# Mutations of a minibinder against bacterial methylmalonyl-CoA epimerase

This site on bacterial methylmalonyl-CoA epimerase poses a problem of mixed chemistry. Its strands and loops place prolines and leucines beside acidic and basic side chains, so a binder must cover nonpolar surface while accommodating the charges around it. The starting design is a 72-residue helical minibinder. All structures and binding effects described here are computed, and none is measured.

Target sequence: MACSFPFAISPQEPCMIGRLNHVAIAVPDLDAATRMYRDTLGAQVSEPLPQPAHGVTVVFITLPNTKIELLHPLGEKSTIAGFLEKNPAGGIHHVCYEVEDILAARDQLKAQGLRVLGDGEPRLGAHDKPVLFLHPKDCYGTLVELEQA

Starting binder sequence: GVDAANMSRPQYEKLMNQYVDRYDELERRRAEVKAAGGEDAEEQAAELERQMKQTEREAQRVGKEYYAARRQ

A model of the two together, with the target as the first chain:
Amino acid sequence: MACSFPFAISPQEPCMIGRLNHVAIAVPDLDAATRMYRDTLGAQVSEPLPQPAHGVTVVFITLPNTKIELLHPLGEKSTIAGFLEKNPAGGIHHVCYEVEDILAARDQLKAQGLRVLGDGEPRLGAHDKPVLFLHPKDCYGTLVELEQA
Amino acid sequence: GVDAANMSRPQYEKLMNQYVDRYDELERRRAEVKAAGGEDAEEQAAELERQMKQTEREAQRVGKEYYAARRQ
């Protein structure tokens, strides 16, 4: 007599993307946006964290299934500043999906004709994981980030 | 160190711009050392990376102190 029951579902072919790691929102006033999420929407917010490597100060909002990143420009050359010039009230800057193998994802997406921004190679992202960005014209107007899980 | 708790916003922004500029300069130098490929390129690049991380840690310490003094 078996001492346990198998509950496994048959393996399915892996999807390239997994969980939604975060949604990044550029904001013109980091303190005000943080108060709105904390006090009006009732969210758990982090302390602000300057990230010179990425030209932003970030506030993390942790949800049960993903996180929101509030981004404010840091430094005169921040690309977030350019986004805010075009979107003065702020807005969703990018979404980030996790992938199991960022190099394989890069190769498959390039083979399908999608443009990987920069020099086309993954770079170390704000979470100390390799990341890459896809051109928004290839993603129906959304800046898509992929991050190694 | 720097007394971030008592800075005005313009003073804080000026200091943060200096940290960002320093970080960017170190990154450019690191890229140049790696591209040149000299005998000590790996050691020089590693030292520049250590300085980049130190700059980032100080910027984060200053930011933590600045925002903590202004928390609601």
């Amino acid at each position: 007599m078996a001492c346990s029951f198998p509950f496994a579902i048959s393996p399915q072919e892996p999807c390239m993307i997994g969980r939604l790691n975060h949604v990044a929102i550029a904001v013109p006033d980091l303190d005000a946006a943080t108060r709105m999420y904390r006090d009006t929407l009732g969210a758990q917010v982090s302390e602000p964290l300057p990230q010179p490597a990425h030209g932003v100060t970030v506030v993390f909002i942790t949800l049960p299934n993903t996180k929101i990143e509030l981004l404010h420009p840091l430094g005169e050359k921040s690309t977030i500043a350019g986004f805010l010039e075009k979107n003065p009230a702020g807005g969703i800057h990018h979404v980030c999906y996790e992938v199991e193998d960022i190099l394989a994802a890069r190769d498959q997406l390039k083979a399908q004709g999608l443009r990987v921004l920069g020099d086309g190679e993954p770079r170390l992202g704000a979470h100390d994981k390799p990341v890459l960005f896809l051109h928004p014209k290839d993603c129906y107007g959304t800046l898509v980030e992929l991050e190694q899980a | 160190g720097v007394d971030a708790a008592n800075m005005s916003r313009p003073q804080y922004e000026k200091l943060m711009n200096q940290y960002v500029d320093r970080y960017d300069e170190l990154e450019r130098r690191r890229a140049e050392v790696k591209a040149a490929g000299g005998e000590d390129a790996e050691e020089q690049a590693a030292e520049l990376e250590r300085q980049m991380k130190q700059t980032e840690r100080e910027a984060q310490r200053v930011g933590k102190e600045y925002y903590a003094a202004r928390r609601q």

Each round mutates the working design, meaning the best binder so far, and is compared with it. Target residues are labelled as such, and all others belong to the binder.

Round 1. Consider V20->L with Y23->M. Relative to the starting design, predicted affinity is neither raised nor lowered. Both positions lie in helix 1, where L20 keeps target P52 and L74 but loses target G75, and M23 covers target P52 and A53 as the tyrosine does. Elsewhere, D24 gains a salt bridge to target K77, and Q60 moves its packing from target L49 and P50 to P52. The nonpolar coverage appears equivalent, and neither mutation is kept.

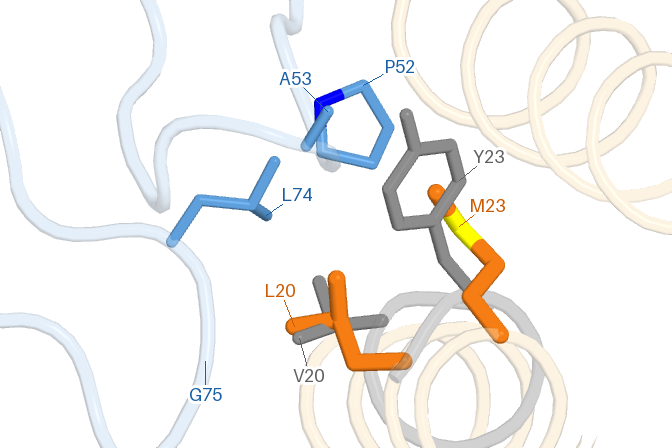
V20->L and Y23->M beside target P52, A53, L74 and G75, with old side chains in gray, new ones in orange and target residues in blue. Here and below, any dashes link polar atoms that lie close in one sampled model; a bond that most other predictions lack is treated as absent in the text.

Round 2. The variant assessed here carries N17->H and Y67->I, and its predicted binding is far weaker than that of the working design. Originally, N17 rests against target E76, and Y67 in helix 2 against target P48. The variant cannot be placed reliably, so its contacts are unknown. Aromatic rings pack well on proline, which makes the loss of tyrosine a plausible cause, although H17 may contribute.

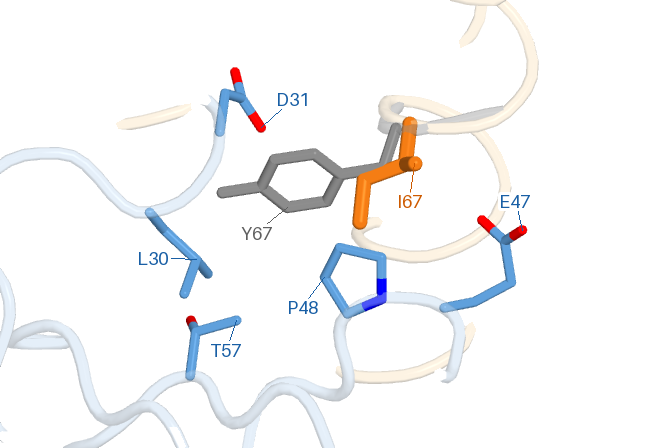
Y67->I, with the variant laid onto the earlier design's pose, near target L30, D31, E47, P48 and T57.

Round 3. The Q44->E, A59->M, R71->N variant is predicted to bind about as well as the working design. In helix 2, M59 extends the alanine's contact with target P52 to target P50 and L74. N71 trades a salt bridge with target E47 for a backbone hydrogen bond to target R38, and position 44 stays off the interface. K64 now pairs with target E47, but Q60 loses its hydrogen bond to target P50. Gains and losses may cancel, and the working design stands.

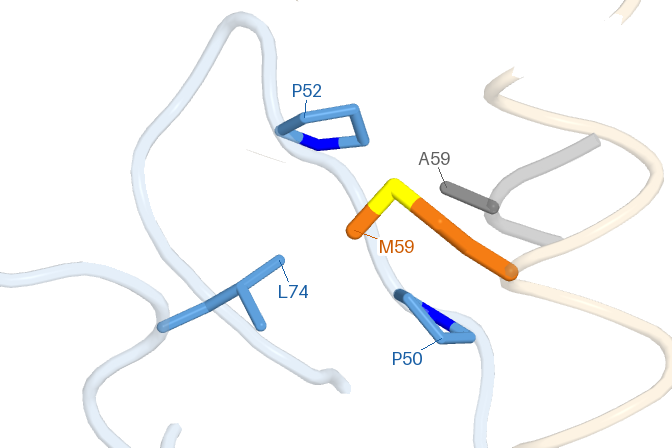
A59->M with target P50, P52 and L74.

Round 4. It seems that R71->D and Q72->D, placed in the working design, are inconsequential for predicted binding. Reversing the charge at position 71 switches its salt bridge from target E47 to target R38, while the terminal D72 retains little of the glutamine's contact with target R35. Having partners of both signs nearby probably explains this tolerance. The mutations are dropped.

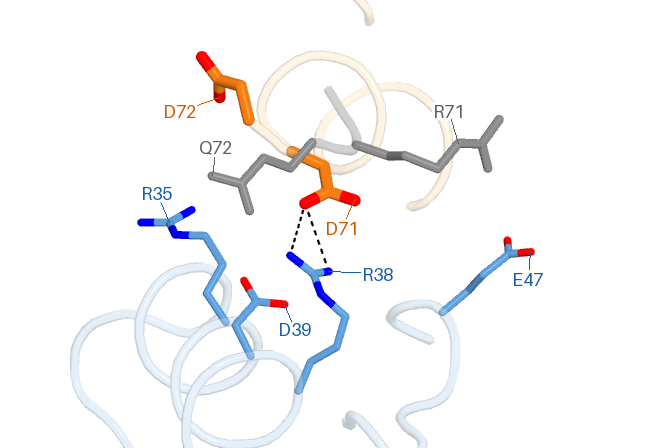
R71->D and Q72->D with target R35, R38, D39 and E47.

Round 5. Consider Y23->W with R71->Q. Computed affinity is essentially unchanged. W23 lies on target P52 and A53, just as the tyrosine does. Q71 gives up the salt bridge to target E47, hydrogen-bonds to target D31 and R38, and touches target T34. The larger ring finds no new partner here, and the polar contacts seem interchangeable, so the working design remains the starting one.

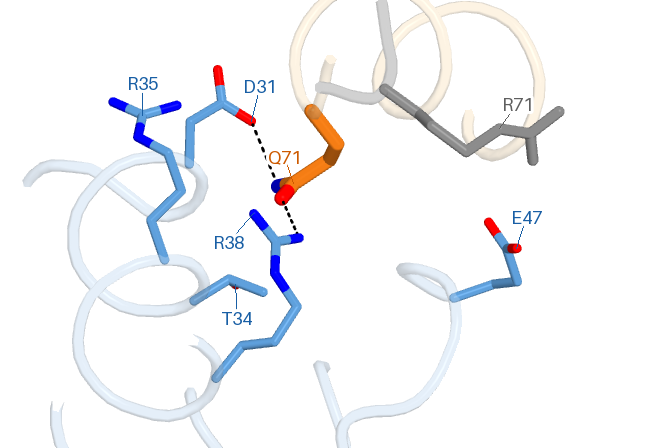
R71->Q with target D31, T34, R35, R38 and E47.

Round 6. It is the K53->R, E56->Q variant that is assessed here, and its predicted binding is stronger. In helix 2, E56 only grazes target P52 and A53, whereas Q56 packs against that proline and hydrogen-bonds to the backbone of target A53. An amide can donate hydrogen bonds and is easier to bury than a carboxylate, which may help. R53 brushes target L124 where the lysine has no lasting contact, and E27 gains a salt bridge to target R123. Both mutations enter the working design, with their separate contributions unresolved.

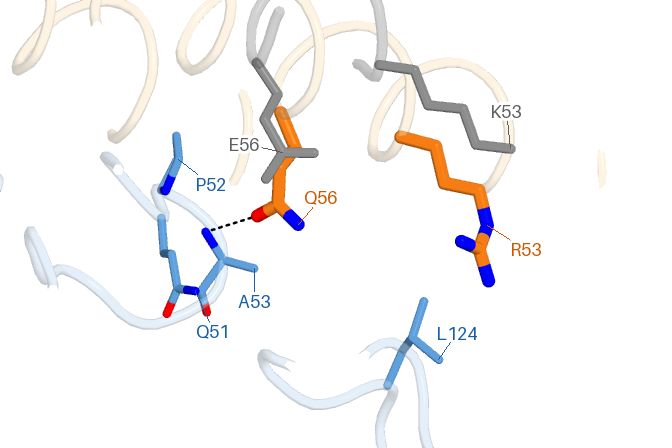
E56->Q and K53->R with target Q51, P52, A53 and L124.

Round 7. The D21->S, Y23->W, E65->V variant is predicted to bind the target better. W23 keeps target P52 and A53 and now reaches target L124, bridging two segments of the site. Positions 21 and 65 have no stable target contact before or after. Elsewhere, R53 forms a salt bridge with target D128, N17 hydrogen-bonds to the backbone of target E76, and R28 no longer sits close to the like charge of target K77. Wider packing and better electrostatics may both contribute, and all three mutations are carried forward.

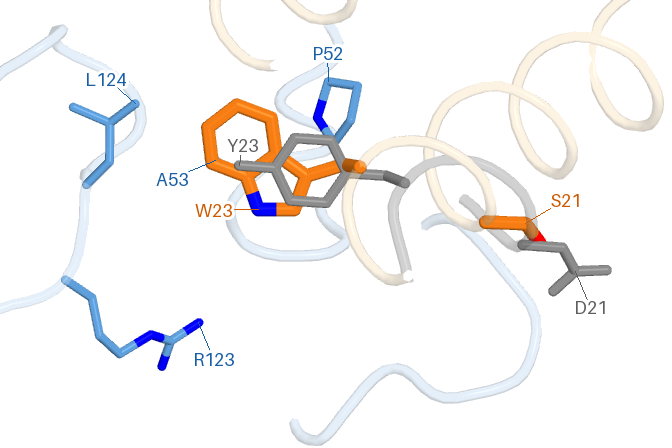
Y23->W and D21->S with target P52, A53, R123 and L124.

Round 8. It seems that M16->I and Y67->L together are highly unfavorable to predicted binding. In the working design, M16 of helix 1 lies against target P50 and L74, and Y67 against target P48. No dependable bound arrangement emerges for the variant, which is discarded. Both replacements are hydrophobic, suggesting that shape or reach matters at one or both positions.

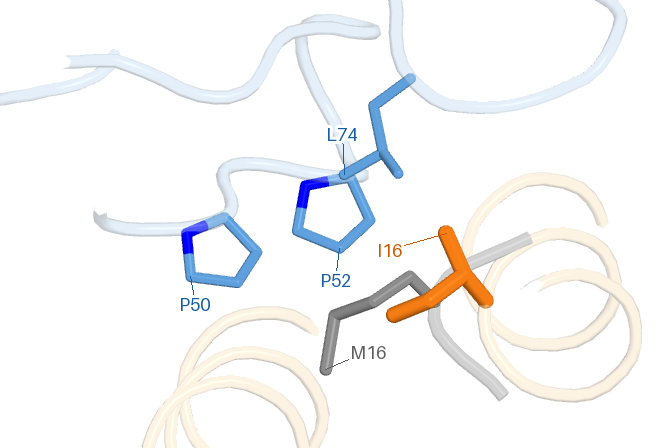
M16->I with target P50, P52 and L74.

Round 9. Consider W23->F with Y67->I. Relative to the working design, predicted affinity is sharply lowered. F23 still meets target P52, A53 and L124, and I67 still meets target P48. The only contact lost is a hydrogen bond that Q56 makes to the backbone of target A126, which hardly explains so large a drop. This is the third steep loss with an aliphatic residue at position 67, pointing to the missing ring without isolating it. Neither mutation is retained.

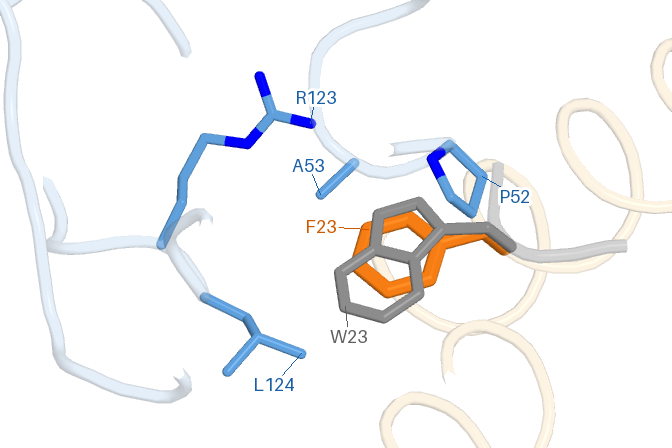
W23->F with target P52, A53, R123 and L124.

Round 10. The variant assessed here carries R53->K and Q56->D, and its modelled binding is on par with that of the working design. K53 loses the salt bridge to target D128. D56 keeps the hydrogen bond to the backbone of target A53 but releases target P52 and A126. E27 also parts from target R123, while R9 pairs with target D31. The contacts do not readily explain why nearly reversing round 6 costs so little. The working design is unchanged.

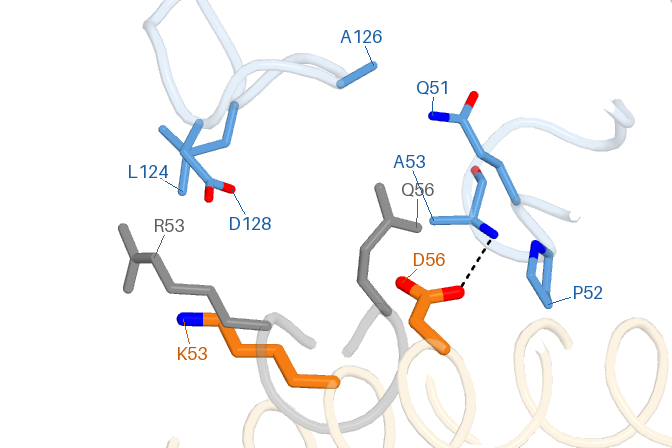
Q56->D and R53->K with target Q51, P52, A53, L124, A126 and D128.

Round 11. The E49->W, A59->F, R71->H variant is predicted to bind far worse. Beforehand, these helix 2 residues skim target L124, sit against target P52 and pair with target E47, respectively. Afterward, the binder has no trustworthy placement. Position 71 has tolerated several replacements, so crowding by one of the large rings at 49 and 59 is a likelier cause. The variant is set aside.

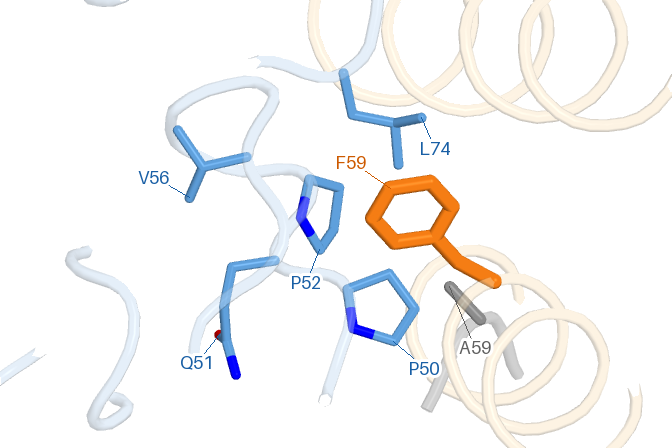
A59->F with target P50, Q51, P52, V56 and L74.

Round 12. It seems that W23->Y and R53->E, placed in the working design, make little difference to predicted binding. Y23 holds target P52 and A53 but no longer reaches target L124, and E53 loses the arginine's pairing with target D128. The links from E27 to target R123 and from Q56 to target A126 also disappear. This side of the site therefore appears to contribute less than its contacts suggest. The working design keeps W23 and R53.

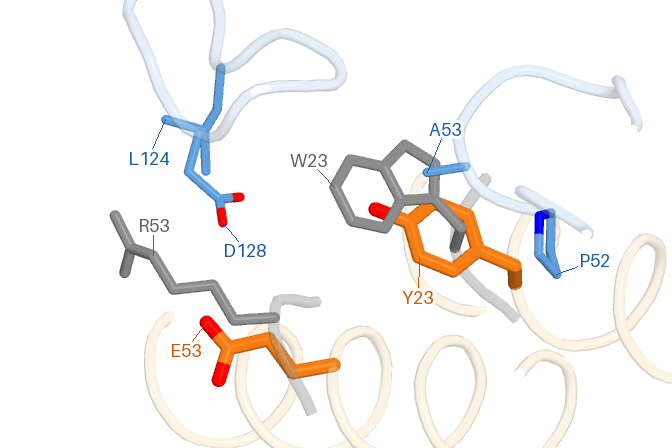
W23->Y and R53->E with target P52, A53, L124 and D128.

Round 13. Consider R53->E with Q56->I. Expected affinity stays about level with that of the working design. E53 again leaves target D128, and I56 packs against target P52 without the glutamine's hydrogen bonds to the target backbone. W23 also withdraws from target P52 and L124. Nonpolar contact between isoleucine and proline may compensate, and the glutamine's hydrogen bonds appear dispensable here. The mutations are not adopted.

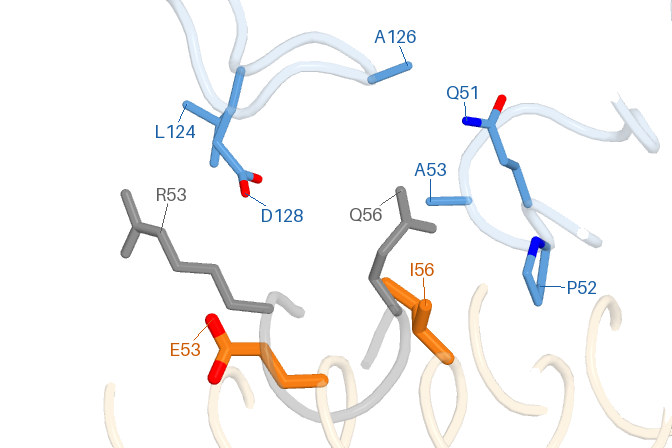
Q56->I and R53->E with target Q51, P52, A53, L124, A126 and D128.

Round 14. It is the M16->V, Q56->I, Q60->H variant that is assessed here, and its computed binding is much weaker. V16 still contacts target P50 and L74, but I56 loses the glutamine's hydrogen bonds and scarcely reaches target P52. H60, in helix 2, keeps target L49 and the hydrogen bond to the backbone of target P50, yet no longer packs against that proline. Since I56 is tolerated in round 13, looser packing at 16 or 60, or the combination, may be responsible. The working design stands.

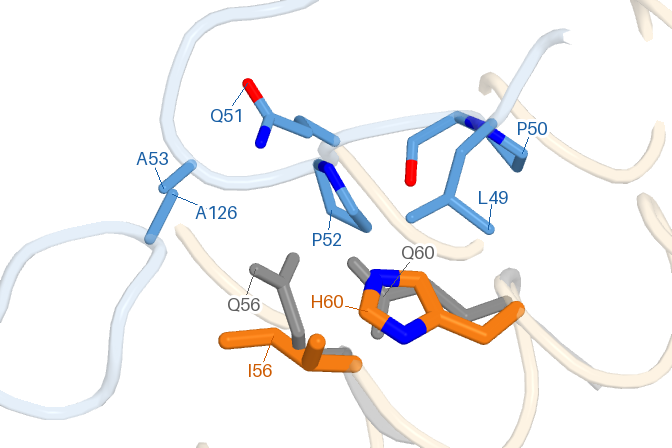
Q60->H and Q56->I with target L49, P50, Q51, P52, A53 and A126.

Round 15. The D24->S, V62->I variant is predicted to bind better than the working design. S24 in helix 1 lightly touches target K77, where the aspartate has no persistent contact, and position 62 in helix 2 remains off the interface. The clearer change is at V20, which gains contacts with target G55 and K77. The benefit may be indirect, arising from a closer seating of helix 1. Both mutations join the working design.

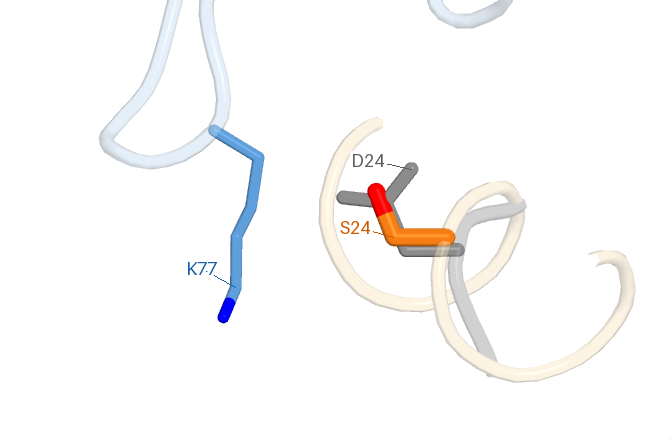
D24->S with target K77.

Round 16. It seems that Y67->W with R71->M is unfavorable to modelled binding. W67 keeps target P48 and adds target L30, D31 and H72. M71 exchanges the salt bridge with target E47 for packing against target L30, D31, T34 and P48 and a backbone hydrogen bond to target R38. The binder shifts, however, so that M16 loses target P50 and V20 loses target G55 and K77. Extra contact at the edge may come at the expense of the central fit, and the variant is not kept.

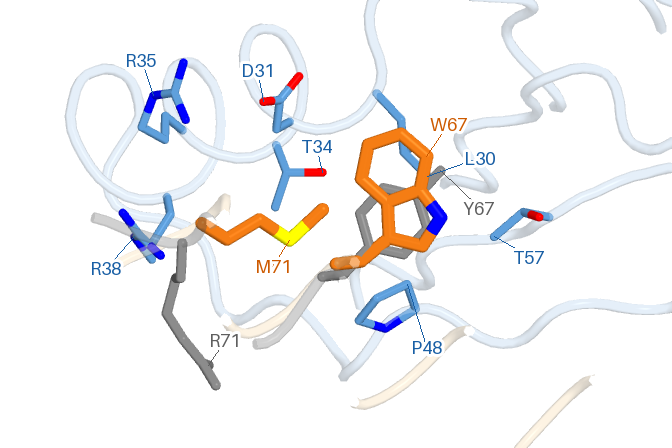
R71->M and Y67->W, with the old binder laid onto the new pose, near target L30, D31, T34, R38 and P48.

Round 17. Consider E49->W with Q56->M. Predicted affinity falls steeply relative to the working design. W49 packs against target L124, which the glutamate only skims. M56 contacts target P52 and A53 but forfeits the glutamine's hydrogen bonds. Meanwhile, R53 loses target L124 and V20 loses target K77. Because a nonpolar residue at 56 is tolerated in round 13, and W49 also accompanies the loss in round 11, the tryptophan is the stronger suspect. Both mutations are discarded.

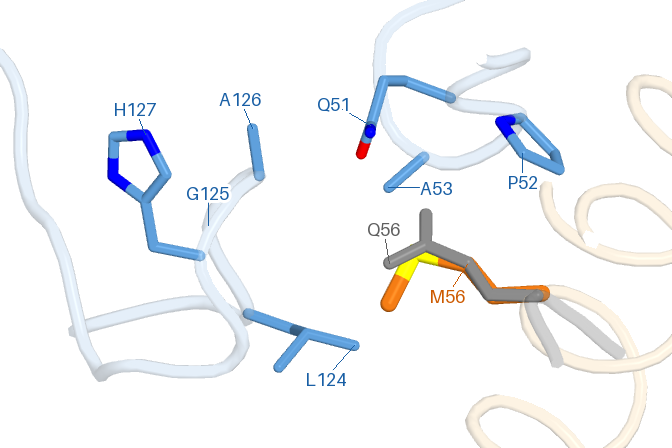
Q56->M with target Q51, P52, A53, L124, G125, A126 and H127.

Round 18. The variant assessed here carries M16->A and W23->L, and its predicted binding is far weaker. A16 retains target L74 but loses target P50, while L23 retains target P52 and A53 but loses target L124. V20 also slips from target G55 and K77. Losing the contact between position 23 and target L124 costs little in round 12, so shortening M16 is the likelier cause, though it is not tested alone. The working design is retained.

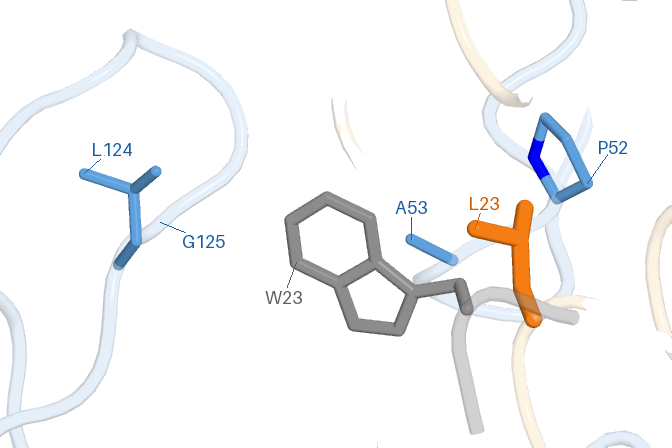
W23->L with target P52, A53, L124 and G125.

The best design overall is the one from round 15, which is predicted to bind far better than the start and has a confidently modelled interface. It carries D21->S, Y23->W, D24->S, K53->R, E56->Q, V62->I and E65->V.

Final binder sequence: GVDAANMSRPQYEKLMNQYVSRWSELERRRAEVKAAGGEDAEEQAAELERQMRQTQREAQRIGKVYYAARRQ

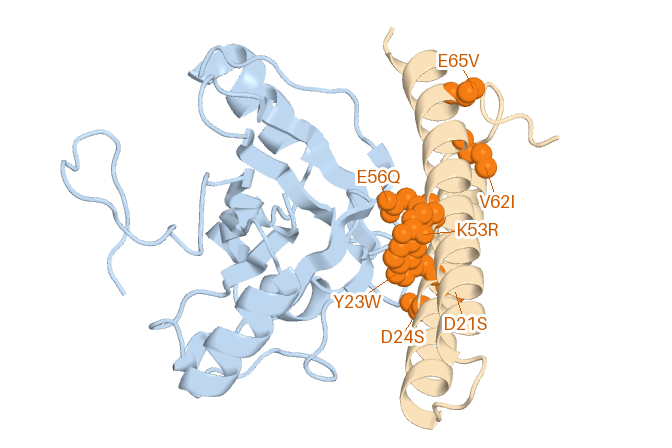
The whole final complex, with the target in pale blue, the binder in pale orange and the side chains that differ from the start as orange spheres.

The predictions favor a binder that closely covers target P48, P50, P52 and L74. This calls for a long, flexible nonpolar side chain at 16, an aliphatic one at 20, a large one such as tryptophan at 23, and tyrosine at 67. Alanine suffices at 59, where methionine is also tolerated. Amides at 17, 56 and 60 add hydrogen bonds to the target backbone, although 56 also accepts aspartate or isoleucine. The salt bridges from E27, R53 and R71 appear replaceable, and every predicted improvement includes exchanging an acidic binder residue for a neutral one.

The predictions disfavor combinations that shorten or branch M16, make position 67 aliphatic, or put large rings at 49 or 59. Histidine at 60 and the pairing of W67 with M71 also accompany losses. Because all mutations are tested in groups, these preferences remain inferences, but together they favor preserving the fit over the target's prolines above adding contacts at the rim.